Side-chain replacements in a minibinder for a bacterial mannose-6-phosphate isomerase

The starting design is a helical minibinder of 77 residues, set against a bacterial mannose-6-phosphate isomerase of the cupin superfamily. All structures and binding effects described here are inferred by computation, not observed.

Target sequence: MIHRATELETFAKEMFGGPGDVHFTKIVPAEGLAGKGRLFNIGLLKPGCAVGMHGHKGEMEIYYILEGHGLYNDNGTETPVGPGDVTVCPDGESHGLLNTGDTDLKMVALILFAQ

Starting binder sequence: HTEEMYRREAEVIIEWAERRLRETGDIEEVIAAAEHQLEEFAHDDYGTAEYKSPPGRALFEEQVAILRRRLEAVAAQ

Structure prediction before any mutation:
């Protein structure tokens, strides 16, 4: 099966009280993840937009940064991130991501269920 | 589209919760994790404009009711 780029579901929304909207493209929808996870998206944050601080229970989340520069909040500790960086929020922890650059921040997000 | 997306993803979460309950036997822990996941996806507490209104909260509460009913059915087996 092929999911064509022009047919992928897209939406934009404010994420966890963060400033602005995040623009999402679903790479594979949750029903296609074989019961192993619930989210596999591209996220695009315009300058100054953020995914607000939030936690995970029974699941973990990975961001893979493709483009741009941001500030990753890891349980209250903020660290710069840029292209090629990978963030991991384990089960029971919290994180957020702010676009601190003047260009778009593009990342891949993956949520896997905990065993 | 957004409500449809939510219901589809909510079903994935609920199915995971059923499997997790069969594996662990701890219904309260599984309910807490699955409700958290449903709430974060719905974003009722952190919300977009689409999910801050009563319909968005009603959608989340609908899925929590389905979750609890299905987990209680698994626990009764």
């Amino acid at each position: 099966m092929i999911h064509r780029a022009t047919e992928l579901e897209t939406f934009a929304k404010e994420m966890f009280g963060g400033p602005g909207d995040v623009h999402f493209t679903k790479i594979v929808p949750a029903e296609g993840l074989a019961g192993k996870g619930r989210l596999f998206n591209i996220g695009l944050l315009k300058p100054g937009c953020a995914v607000g601080m939030h936690g995970h229970k029974g699941e973990m989340e990975i961001y893979y940064i493709l483009e741009g520069h941001g500030l990753y909040n890891d349980n209250g500790t903020e660290t710069p991130v840029g292209p090629g960086d990978v963030t991991v929020c384990p089960d029971g922890e919290s994180h957020g991501l702010l676009n601190t650059g003047d260009t778009d921040l593009k990342m891949v997000a993956l949520i896997l269920f905990a065993q | 589209h957004t409500e449809e997306m939510y219901r589809r993803e909510a079903e994935v979460i609920i199915e995971w919760a059923e499997r997790r309950l069969r594996e662990t036997g701890d219904i309260e822990e599984v309910i807490a994790a699955a409700e958290h996941q449903l709430e974060e996806f719905a974003h009722d507490d952190y919300g977009t404009a689409e999910y801050k209104s009563p319909p968005g909260r009603a959608l989340f509460e609908e899925q929590v009711a389905i979750l609890r009913r299905r987990l209680e059915a698994v626990a009764a087996q």

The binder's first helix lays M5 against target F11, V12 and W16 against target F113, and I13 against target R38. On its second helix, H36 and Q37 hydrogen-bond to the backbone of target loop residues G55 and K57, while E40 forms a salt bridge with target R38 but lies near the like-charged target E59. Each round makes replacements in the best binder so far, called the reference.

Round 1. Would R8W, Q37I and E40D together be a step backward for this binder?

Result: Yes, predicted binding worsens sharply. The variant cannot be placed reliably on the target. In the reference, R8 pairs with target E9 and E31, Q37 bonds to the target backbone, and E40 reaches target R38. Removing a charge, removing an amide and shortening an acid could each disturb these links.

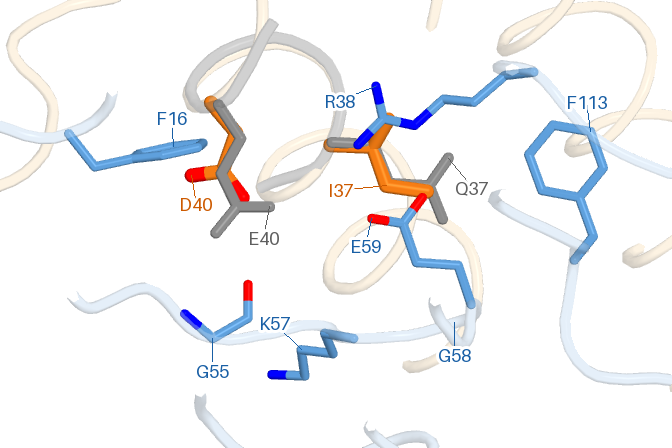
Q37I and E40D near target R38, K57 and F113, with old side chains gray, new ones orange and target residues blue. In every panel, a dashed line is a polar contact in that particular model; a bond that most other predictions lack is treated as absent in the text.

Round 2. Claim: the D44E variant and the reference bind the target about equally. True or false?

Result: True, about equally in the prediction. D44 has no steady partner, whereas the longer glutamate rests against target K13 and M15 and makes a backbone hydrogen bond to that lysine. The added contacts bring no clear benefit, and the reference stands.

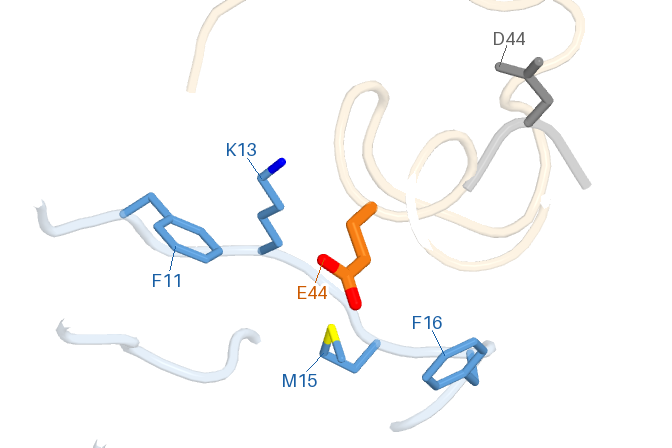
D44E beside target K13 and M15, with the old binder laid onto the new pose.

Round 3. Will W16F, H36E and H43R let the binder engage the target more strongly?

Result: No, it is predicted to engage far less strongly. No dependable bound arrangement emerges. The replacements shrink the ring lying on target G58 and F113, put an acid beside target G55 to K57, and bring a positive charge toward target K13. Any of these might contribute.

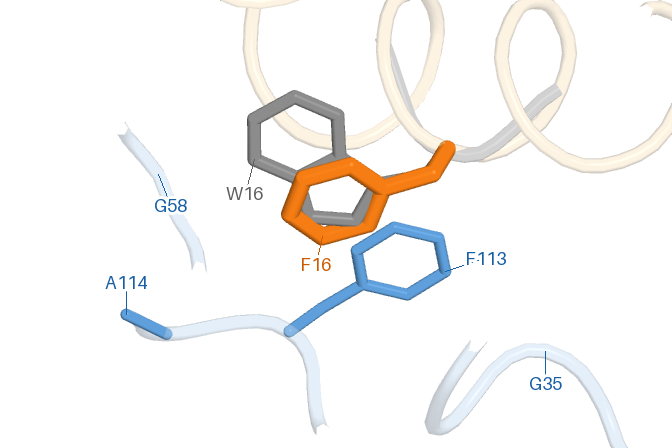
W16F with target G58, F113 and A114.

Round 4. Claim: the variant with V12Y, I13H and H36Y is a better binder than the reference. Agree or disagree?

Result: Disagree; its computed binding is far worse. Its position on the target is uncertain. V12 normally fits against target A30, E31 and F113, I13 against target R38, and H36 along the target's G55 loop. Bulkier rings may crowd these sites, though their separate effects are unknown.

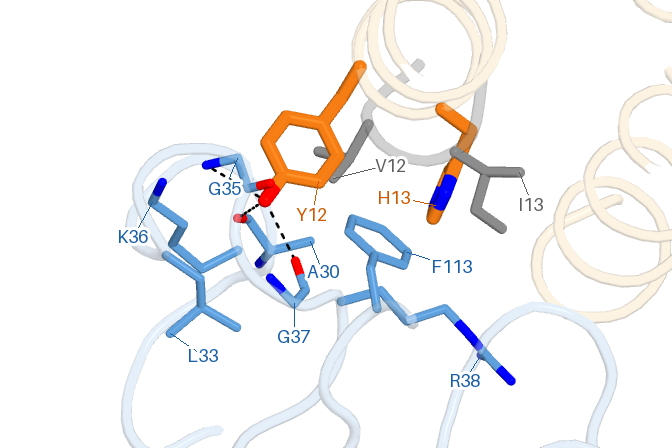
V12Y and I13H with target A30, R38 and F113.

Round 5. Would D44E, D45L and Y46L together be a step backward?

Result: No, a predicted step forward, and this variant becomes the reference. None of the three original second-helix residues holds a steady contact. Now E44 lies on target F16 and forms a salt bridge with target R38, while binder E40 loses its own bridge to that arginine. The leucines only graze the target, and binder T48 gains a backbone hydrogen bond with target E14. Since D44E alone makes little difference, one or both leucines may help the segment settle.

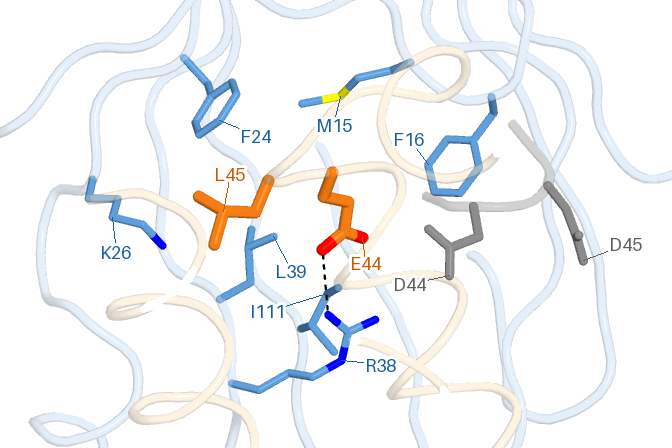
D44E and D45L near target F16, F24 and R38, with the old binder laid onto the new pose.

Round 6. Claim: the E44I variant and the reference bind about equally. True or false?

Result: False; the variant is predicted to bind far worse. Isoleucine finds hydrophobic partners in target M15, F16 and F24, but cannot pair with target R38. Binder T48 also loses hydrogen bonds to target E14 and F16. Nonpolar contact apparently cannot make up for an acid that reaches the arginine.

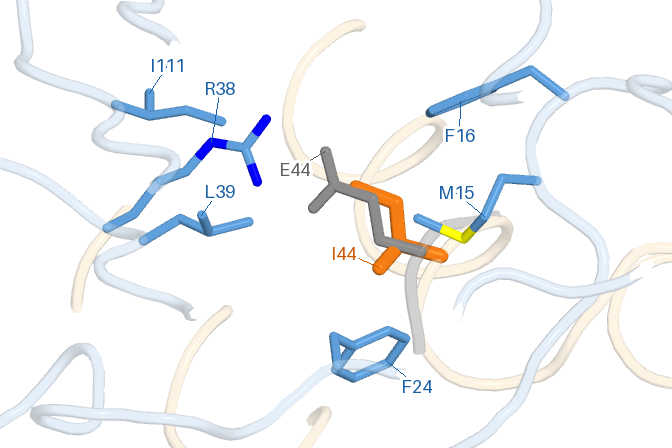
E44I among target M15, F16, F24 and R38.

Round 7. Will F41A let the binder engage the target more strongly?

Result: Yes, more strongly as modelled, and A41 is carried forward. Both phenylalanine and alanine merely brush target R38, so direct contacts do not explain the gain. On the first helix, T2 now meets target K13 and R8 regains its bridge to target E9, while binder E9 loses its bridge to target K26. Removing the ring may let the helices sit differently.

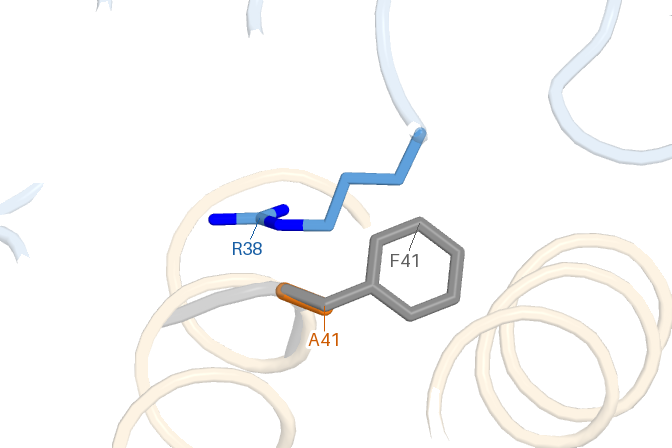
F41A beside target R38.

Round 8. Claim: the variant with T2D, R19T and L46W is a better binder than the reference. Agree or disagree?

Result: Disagree; it is expected to bind worse. D2 gives up most of threonine's contact with target F11 and K13. The short T19 loses arginine's hydrogen bond to the backbone of target G35, and W46 only skims target K13, where L46 makes a backbone hydrogen bond. No single loss can be assigned the blame.

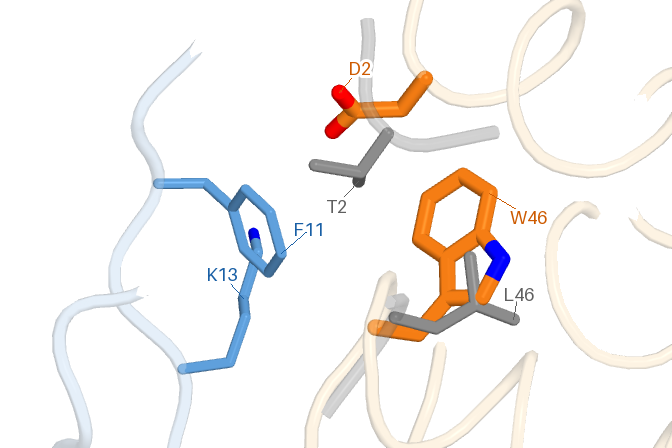
T2D and L46W with target F11 and K13.

Round 9. Would W16L be a step backward for this binder?

Result: No, the prediction is more like standing still, so W16 stays. Leucine keeps the contact with target F113 but loses target G58 and a hydrogen bond to the backbone of target A114, which binder R20 picks up. Hydrophobic cover for the phenylalanine may be this position's main job.

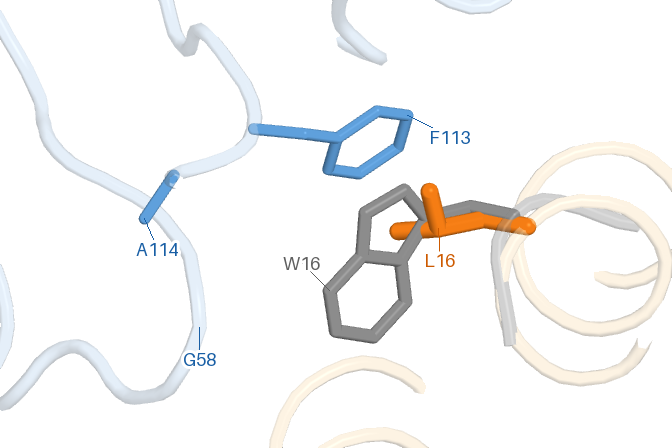
W16L with target G58, F113 and A114.

Round 10. Claim: the variant with E9Q, E44P and L45Y binds about as well as the reference. True or false?

Result: False; its predicted binding is much worse. Binder E9 and E44 both form salt bridges with target R38, but Q9 offers it a neutral hydrogen bond and P44 leaves it altogether. Proline may also distort the helix. Y45 gains a hydrogen bond to target K26, while binder M5 loses contact with target F11 and K26. The outcome fits a need for acid near the arginine without isolating it.

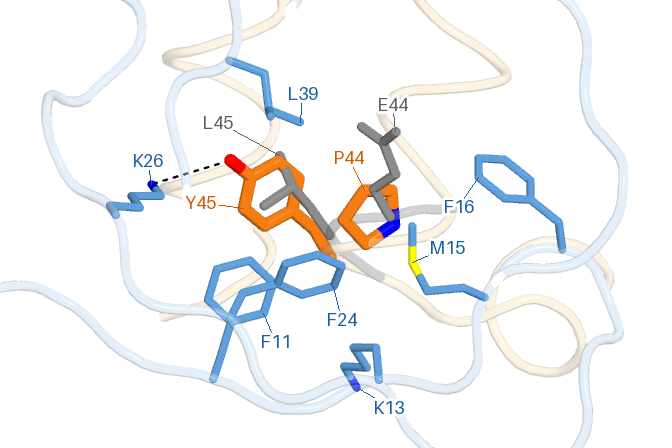
E44P and L45Y near target F11, M15 and K26.

Round 11. Will E40N let the binder engage the target more strongly?

Result: Yes, computed binding is stronger, and N40 joins the reference. By now E40 lies against target F16 and H54 with no salt bridge. Asparagine keeps the phenylalanine contact and hydrogen-bonds to the backbone of target G55, a bond that binder H36 gives up. A neutral amide that can donate a hydrogen bond probably suits this spot better than an unpaired acid.

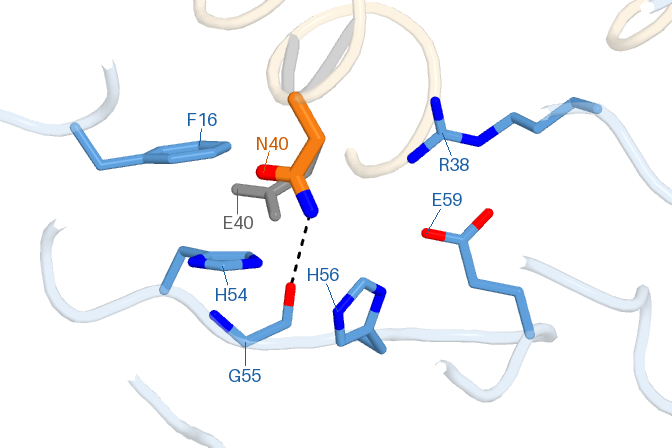
E40N among target F16, H54, G55 and E59.

Round 12. Claim: the L46E variant is a better binder than the reference. Agree or disagree?

Result: Disagree; it binds worse in the prediction. Either side chain only grazes target K13, and glutamate forms no salt bridge with it. Elsewhere, binder T2, M5 and H36 lose contact with target K13, E9 and H56, respectively. This suggests a wider shift, which the local contacts do not explain.

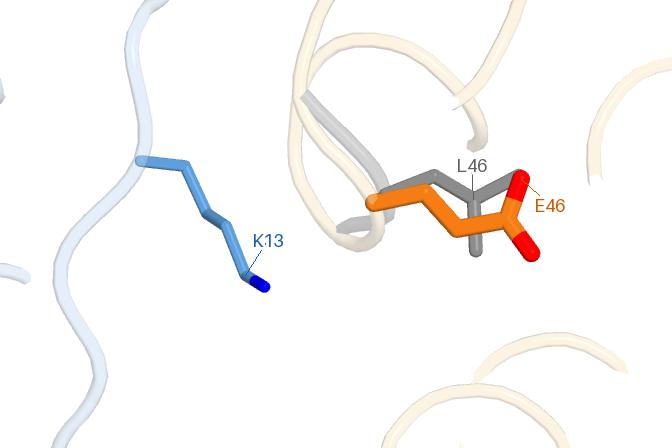
L46E beside target K13.

Round 13. Would I27L be a step backward?

Result: No, predicted binding holds about level, and I27 stays. Neither isomer makes lasting contact with the target from this second-helix position. Binder W16 gains a hydrogen bond to the backbone of target A114, without evident benefit.

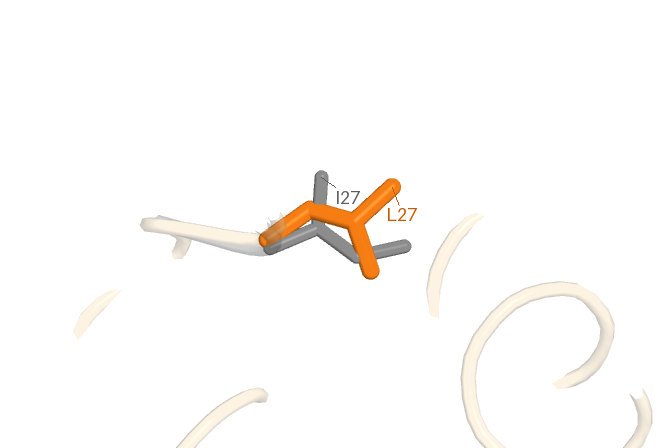
I27L, with no target residue near enough to be drawn.

Round 14. Claim: the R20K variant and the reference bind about equally. True or false?

Result: True, they are modelled as about equal, and R20 stays. Lysine preserves the positive charge and the hydrogen bond to the backbone of target Q115. It no longer nestles against that residue, which seems to cost little.

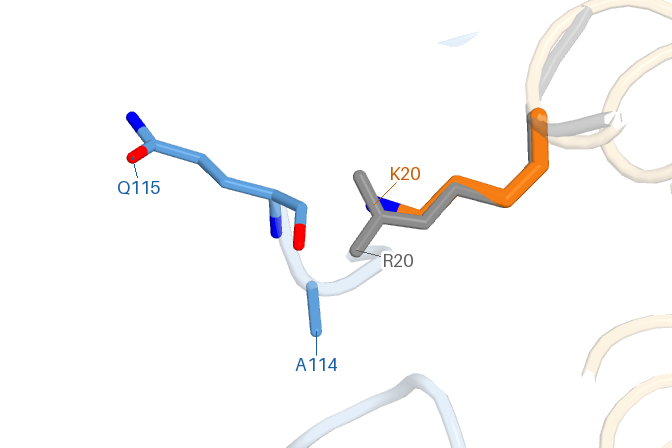
R20K with target A114 and Q115.

Round 15. Will R20V let the binder engage the target more strongly?

Result: No, about as strongly by prediction, so the reference is unchanged. Valine makes the opposite trade, resting against target Q115 without the hydrogen bond. Neither that bond nor the charge appears essential.

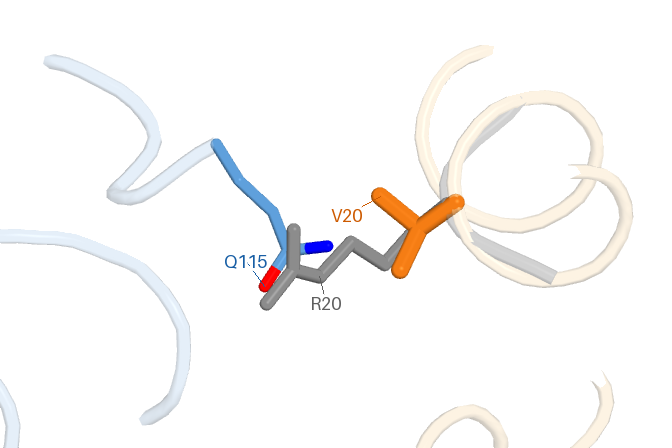
R20V beside target Q115.

Round 16. Claim: the L45V variant is a better binder than the reference. Agree or disagree?

Result: Disagree; expected binding is about equal, and L45 stays. Leucine lies against target F11, while the shorter valine scarcely reaches target F11 and K13. Close contact with that ring seems optional here.

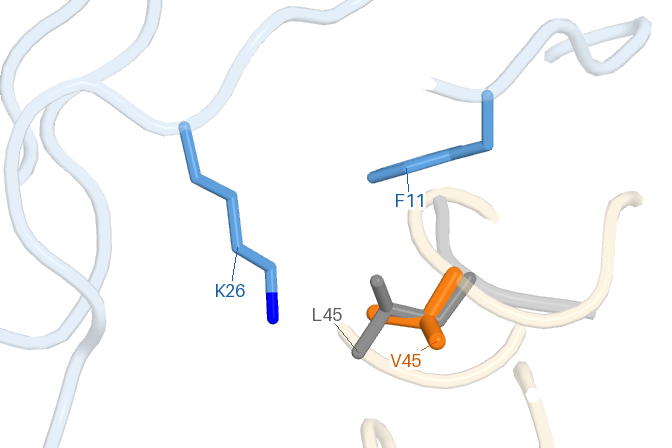
L45V with target F11 and K26.

Round 17. Would R20S be a step backward for this binder?

Result: No, computed binding stays about where it is, and R20 is retained. Serine loses both the hydrogen bond and the close contact with target Q115. Taken with lysine and valine, this suggests that the position contributes little.

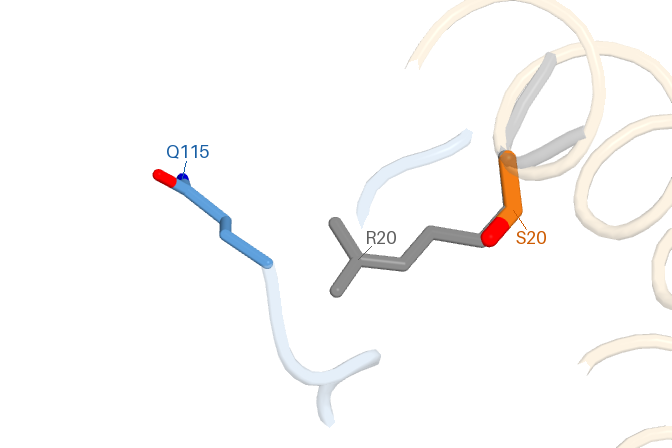
R20S beside target Q115.

The best design overall is the reference from round 11. It carries E40N, F41A, D44E, D45L and Y46L and is predicted to bind far better than the start.

Final binder sequence: HTEEMYRREAEVIIEWAERRLRETGDIEEVIAAAEHQLENAAHELLGTAEYKSPPGRALFEEQVAILRRRLEAVAAQ

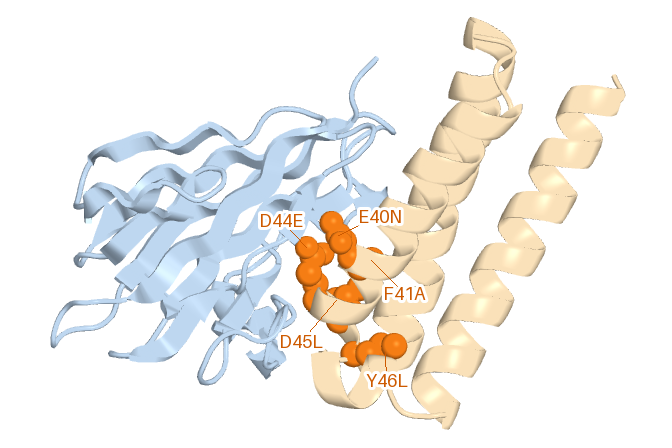
The whole final complex, with the target pale blue, the binder pale orange and side chains that differ from the start as orange spheres.

Against this target, the predictions favor a binder that offers acids to target R38, covers target F11, F16 and F113, and hydrogen-bonds to loop backbone. The clearest preferences lie on the binder's second helix: glutamate at 44 to reach the arginine, a neutral amide at 40 to meet target G55, and alanine over phenylalanine at 41. Leucine or valine serves at 45, and leucine fares better than glutamate at 46.

On the first helix, the predictions accept either tryptophan or leucine at 16 and varied side chains at 20. Binder T2, M5, R8, E9, V12, I13, R19, H36, Q37, H43 and T48 also line the interface and are reasonable to keep, although none is tested alone. The changes to avoid are loss of the acid at 44, an unpaired acid at 40 or 46 and, less certainly, bulky rings introduced together at 12, 13 and 36.